# Side-chain swaps in a minibinder against FlaF

The target is the flagellar biosynthesis regulator FlaF from Alphaproteobacteria.

Target sequence: MYNFSYAEAIDDYGRDQRAEEREAMDIVIGQLERAREMGPRSREAIEAIYNTRRLWSFFIDNLAEETNELPVEIRADLISIGIWVIKELERIRRQETDSLDALIEINIIIRDSLAR

Starting binder sequence: SLEELEEELEDVQRLIDDLREFLEKYGPDGNQDIPSGEIIQELIEALEEIEEELIEEIEEEEAQ

This is the structural model for those sequences.
Amino acid sequence: MYNFSYAEAIDDYGRDQRAEEREAMDIVIGQLERAREMGPRSREAIEAIYNTRRLWSFFIDNLAEETNELPVEIRADLISIGIWVIKELERIRRQETDSLDALIEINIIIRDSLAR
Amino acid sequence: SLEELEEELEDVQRLIDDLREFLEKYGPDGNQDIPSGEIIQELIEALEEIEEELIEEIEEEEAQ
Repeated sequence: MYNFSYAEAIDDYGRDQRAEEREAMDIVIGQLERAREMGPRSREAIEAIYNTRRLWSFFIDNLAEETNELPVEIRADLISIGIWVIKELERIRRQETDSLDALIEINIIIRDSLAR
Repeated sequence: SLEELEEELEDVQRLIDDLREFLEKYGPDGNQDIPSGEIIQELIEALEEIEEELIEEIEEEEAQ
């Protein structure tokens, strides 16, 4: 029987961490939205790619820790999403794709899941 | 408490809905780098298991 509560996992000390993670995601989402506006070759895109990659590297490390309270299947799937994000950012940097729409939307979805 | 369980269920259901919309919008668009599409589907299935457990806990709480 699974007894994990998503809200309870963020309730204690994790609440401060969730707030910091949400704020960081707000910042990179705004940078990605500006990068979409300015173009993938812009200085704004370089900044957004760098910061978003660093954020998701941090998330992946955190999700991999045994002390993380999320269920193992959820952690594995989120790590896989993070790896996709990092690969997609690299494709944008190499100009192998020019759409930031899916990247922005998945980050918004994850940010909103942290808002609670 | 029952209120907390119901809030958790709503949060899980919202996340599932958002991920399904994401798949619908980007999954069939011919993006050949959609390994994330299969991974998104796996996440949805894992969340659906959590949803079922929350529904059972809510039903047990209401039967009390």

All structures and binding outcomes here are computed predictions, not laboratory measurements.

## Design 1

Swapping F to S at position 22 of the starting binder has a negative predicted effect, and the starting sequence remains the current lead. F22, in the binder's first helix, rests against target A102, E105, I106 and I109. With serine, the model finds no reliable placement for the binder, suggesting that the ring is an anchor that a small polar group cannot replace.

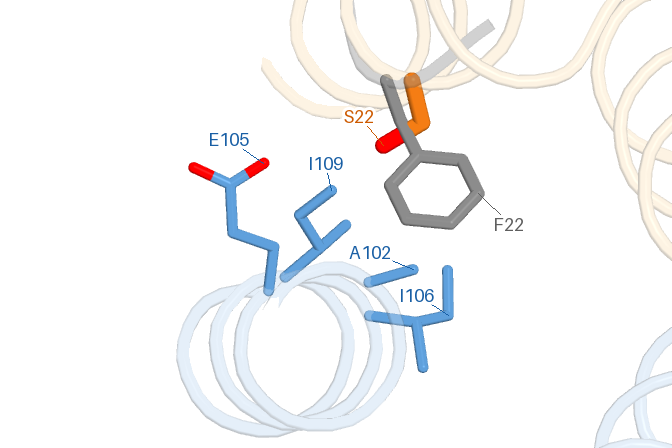
F to S at position 22, overlaid on the earlier pose, with the old side chain gray, the new one orange and target A102, E105, I106 and I109 blue. Dashes in these pictures mark polar contacts in a single prediction; the text counts only contacts that most of the models share.

## Design 2

The swap of D to Q at position 11, in the first helix, leaves predicted binding about the same and is not kept. Binder D11 forms a salt bridge with target R116, whereas glutamine only grazes target A115 and R116. The charge pair therefore appears dispensable.

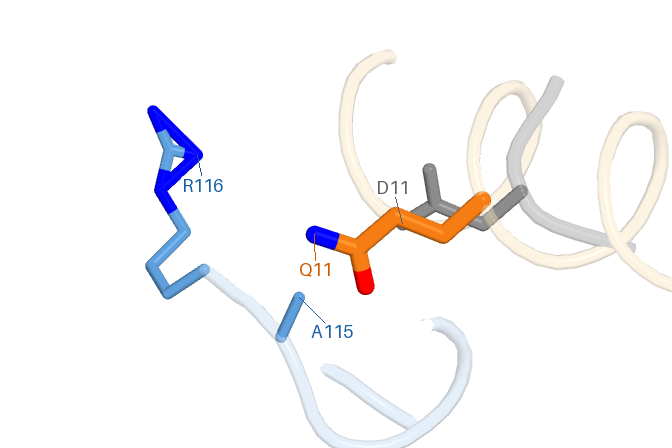
D to Q at position 11, with target A115 and R116.

## Design 3

With D to N at position 11, the design is more likely to bind, by the model, and becomes the current lead. Asparagine gives up the salt bridge to target R116 and makes no lasting contact in its place. Glutamine also removes the charge, without benefit, so neither charge nor contacts explain the gain.

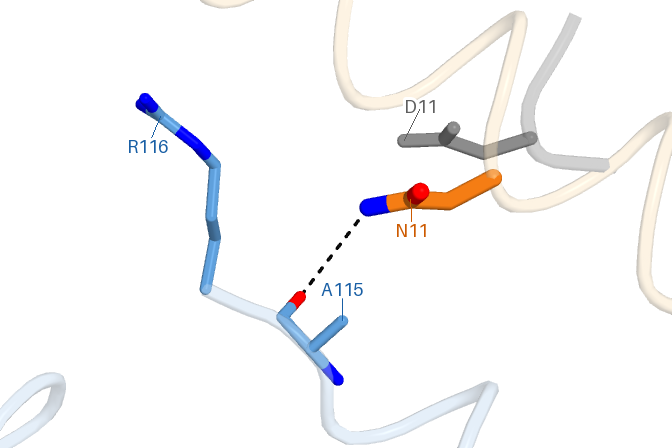
D to N at position 11, with target A115 and R116.

## Design 4

This design combines E to D at position 7, E to H at position 42 and A to Y at position 46. The predicted effect is negative, and none is kept.

In the first helix, residue 7 loses a faint contact with target R116. In the second, H42 replaces an acid near target D77, hydrogen bonds to that residue and also lies against target E73. Y46 reaches target P71 as well as I74, which alanine already touches. Elsewhere, binder P35 and I39 gain contacts, but L47 loses target I74. Added contacts evidently do not guarantee improvement, and no single swap can be blamed.

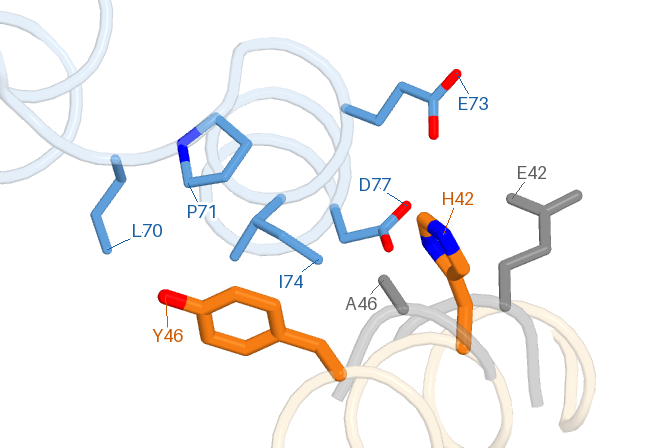
A to Y at position 46 and E to H at position 42, with target L70, P71, E73, I74 and D77.

## Design 5

Changing L to Y at position 15 makes binding less likely, by the model, so leucine stays. This first-helix leucine meets target S113, and tyrosine extends the contact to target I109. The contacts alone do not explain the decline, though placing a polar hydroxyl near nonpolar side chains may be costly.

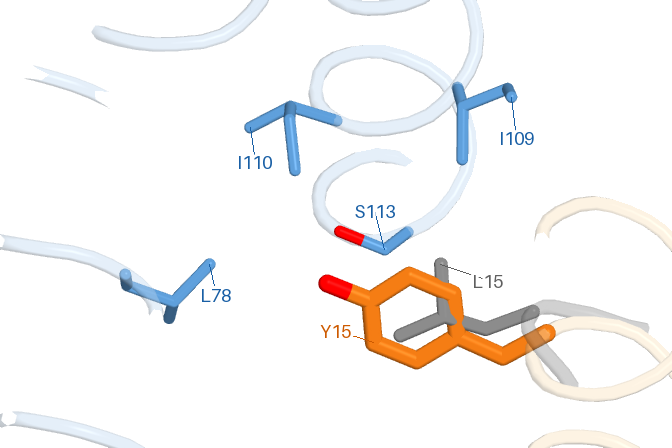
L to Y at position 15, with target L78, I109, I110 and S113.

## Design 6

For S to L at position 36, the predicted effect is positive, and the swap joins N11 in the current lead. In the preceding lead, this serine at the start of the second helix has no stable target contact. Leucine lies against target W84, and binder I34 gains a contact with target K87. Covering the broad tryptophan ring with a nonpolar side chain plausibly accounts for the gain.

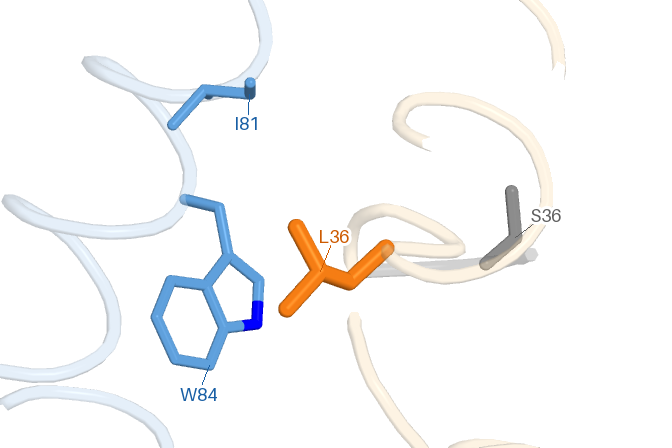
S to L at position 36, with target I81 and W84.

## Design 7

Swapping E to S at position 8 is neutral in the prediction, and the current lead stands. The first-helix glutamate only brushes target R18 in this pose, so little seems lost when the shorter serine falls out of contact.

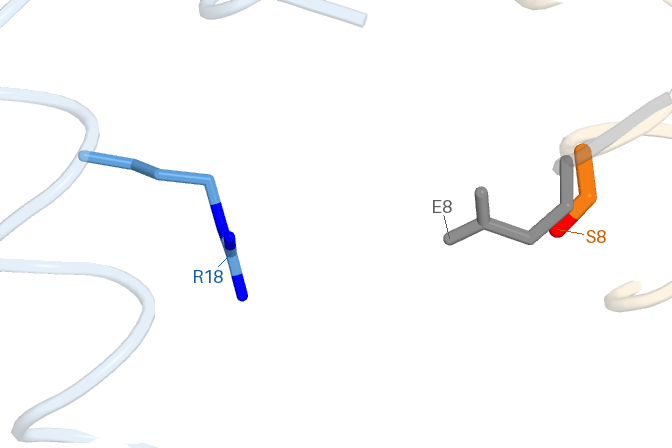
E to S at position 8, with target R18.

## Design 8

After E to S at position 42, the design is about as likely to bind, by the model, and is set aside. Serine replaces a close approach of like charges with a hydrogen bond to target D77. The exchange looks favorable, but water may screen the repulsion and compete for the hydrogen bond.

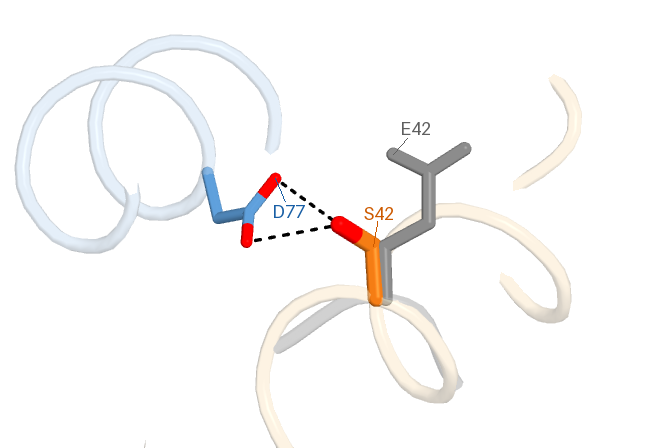
E to S at position 42, with target D77.

## Design 9

The swap of Y to F at position 26 has no appreciable predicted effect and is not retained. Both rings, at the end of the first helix, sit against target D101, A102 and E105. The hydroxyl seems to add little.

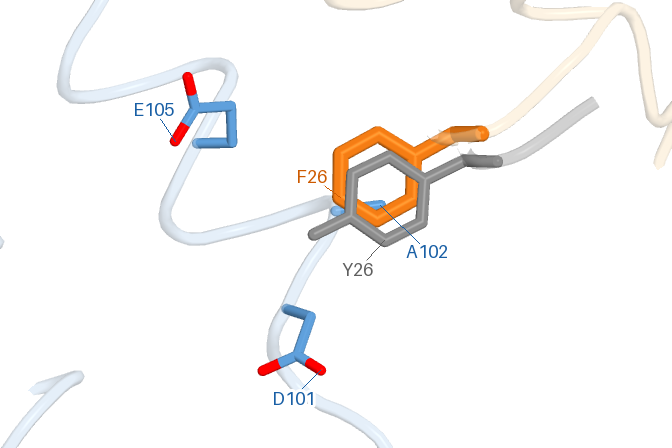
Y to F at position 26, with target D101, A102 and E105.

## Design 10

Together, E to D at position 4, K to R at position 25 and L to Y at position 47 leave predicted binding essentially unchanged, and the current lead stays. Neither acid at position 4 holds a target contact. R25 forms a salt bridge with target E105, which lysine hardly reaches here, and Y47 meets target I74 as leucine does. The swaps may be individually neutral or may offset one another.

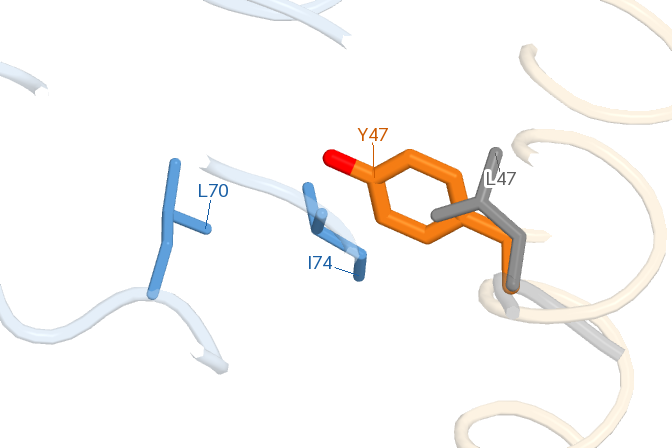
L to Y at position 47, with target L70 and I74.

## Design 11

This design introduces N to F at position 11, L to Y at position 19 and A to Y at position 46. The net predicted effect is neutral, and none is carried forward.

F11 lies against target D112, S113 and R116, Y19 keeps the contact with target I109, and Y46 adds target P71 to I74. The binder also shifts. Its L43 gains target L78 but loses a backbone hydrogen bond with target D77, while its I34 and I40 part from target K87 and I81, respectively. The larger rings appear to trade one set of contacts for another.

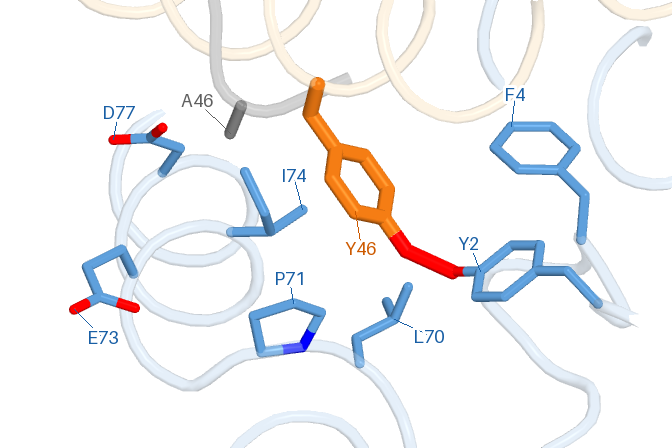
A to Y at position 46, with target residues including Y2, F4, P71 and I74.

## Design 12

The swaps are L to F at position 15, Q to E at position 32 and I to V at position 40. By the model, this design is more likely to bind, and all three enter the current lead.

F15 covers target I109 and I110 as well as S113. In the binder's loop, E32 loses the hydrogen bond and packing that glutamine makes with target W84. In the second helix, V40 leaves target I81 and just reaches target I106. F15 is an appealing explanation, since it offers the isoleucines a ring without the hydroxyl of design 5, but its contribution is not isolated.

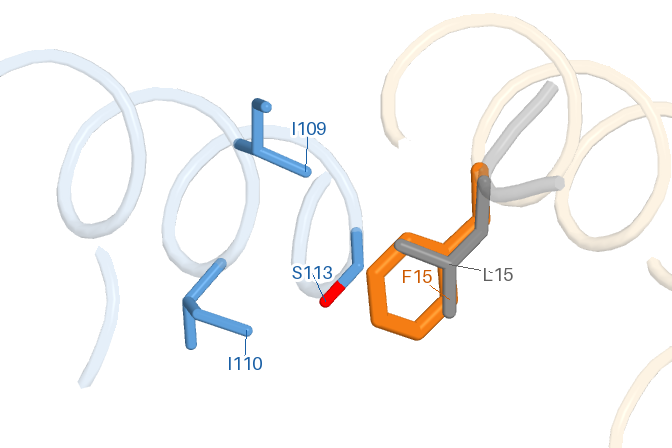
L to F at position 15, with target I109, I110 and S113.

## Design 13

Combining E to S at position 8, D to H at position 33 and E to A at position 49 makes no clear predicted difference, so the set is dropped. In the current lead, binder E8 touches target A7 and I10 and forms a salt bridge with target R18. Serine loses these contacts, and binder N11 loses a hydrogen bond to the backbone of target S113. Neither residue at position 33 engages the target, while A49 removes an acid near target E73. The lost interactions may be minor or compensated.

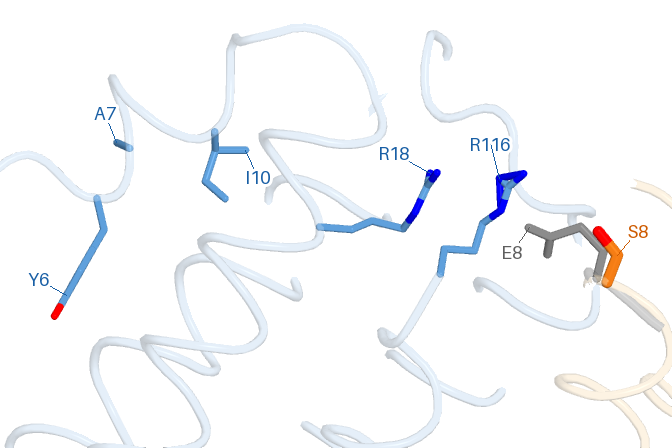
E to S at position 8, with target Y6, A7, I10, R18 and R116.

## Design 14

With V to W at position 40, the design is far less likely to bind, by the model, and valine stays. Tryptophan presses against target I81 and I106, while binder I50, farther along the helix, loses target P71. Since isoleucine and valine are both accommodated, the bulky ring probably crowds this site and disturbs how the second helix sits.

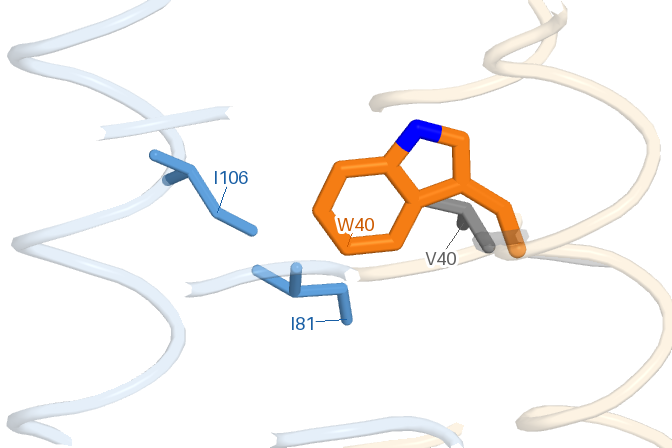
V to W at position 40, with target I81 and I106.

## Design 15

On its own, D to H at position 33 has a neutral predicted effect and is not adopted. Aspartate has no persistent partner and histidine only skims target R91, consistent with a peripheral loop position.

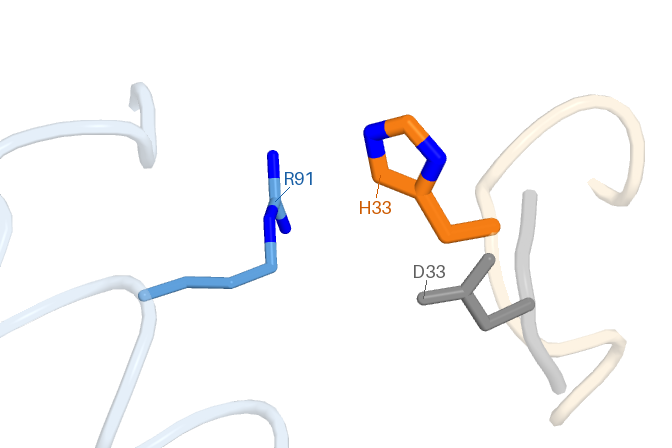
D to H at position 33, with target R91.

## Design 16

Swapping only E to A at position 49 leaves the design about as likely to bind, by the model, and the current lead holds. Alanine removes the negative charge near target E73 and adds no contact, suggesting that any repulsion there is weak.

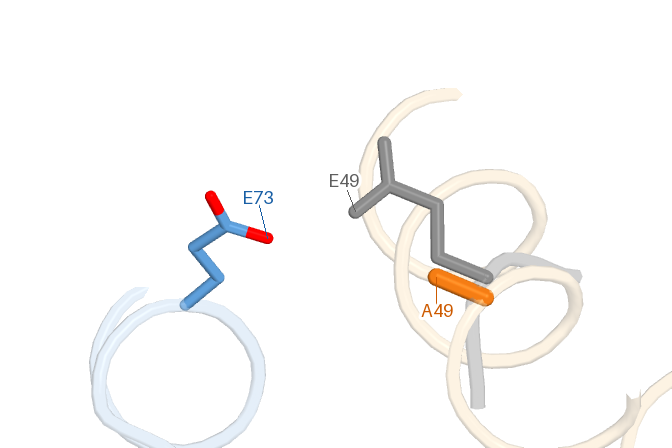
E to A at position 49, with target E73.

## Design 17

The swap of E to S at position 42, now made on the lead from design 12, is again neutral in the prediction and is not kept. Serine hydrogen bonds to both target E73 and D77, yet pairing with these acids appears to offer little net advantage.

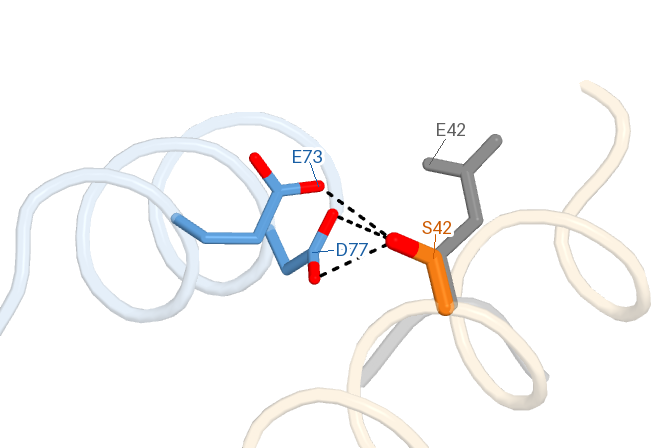
E to S at position 42, with target E73 and D77.

## Design 18

For E to A at position 53, the predicted effect is negligible, and the current lead is unchanged. Neither side chain at this second-helix position stays in contact with the target. Binder E8 loses its salt bridge to target R18, again suggesting that this pair is expendable.

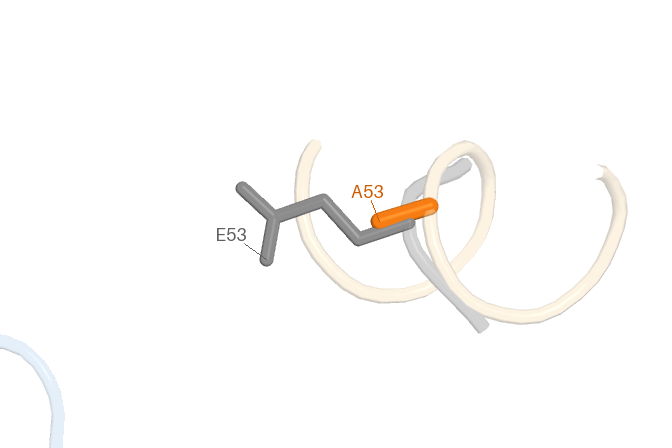
E to A at position 53, with no target residue close enough to be drawn.

## Final design and target preferences

The best overall is design 12, which is far more likely to bind than the starting sequence, by the model. It carries D to N at position 11, L to F at position 15, Q to E at position 32, S to L at position 36 and I to V at position 40.

Final binder sequence: SLEELEEELENVQRFIDDLREFLEKYGPDGNEDIPLGEIVQELIEALEEIEEELIEEIEEEEAQ

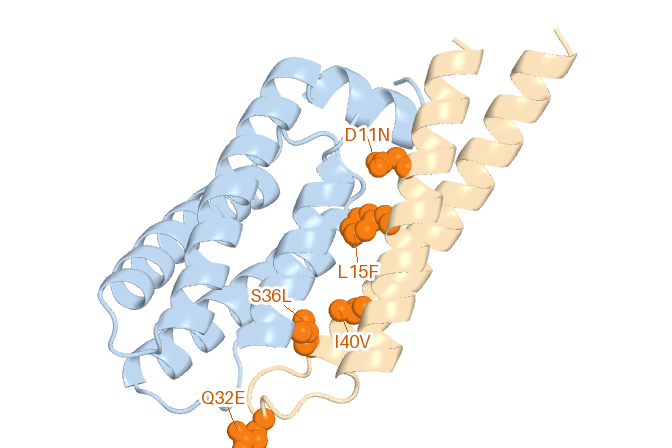
The final complex, with the target pale blue, the binder pale orange and side chains that differ from the start as orange spheres.

The predictions favor well-fitted nonpolar side chains along two helical stretches of FlaF. Against target D101 to S113, the binder's first helix presents F22, the apparent anchor, supported by F15, L19 and either Y or F at position 26. Against target I74 to K87, binder I34 and L36 cover target W84, while binder I39, L43, A46 and L47 continue the contact toward target I74. Single swaps most directly support phenylalanine at position 22, leucine at 36 and, for unclear reasons, asparagine at 11.

The predictions disfavor serine at position 22, tyrosine at 15 and especially tryptophan at 40, where a compact aliphatic side chain is preferred. Adjusting charges at positions 8, 33, 42, 49 and 53 makes little predicted difference. What the model favors is covering the target's nonpolar patches without crowding them.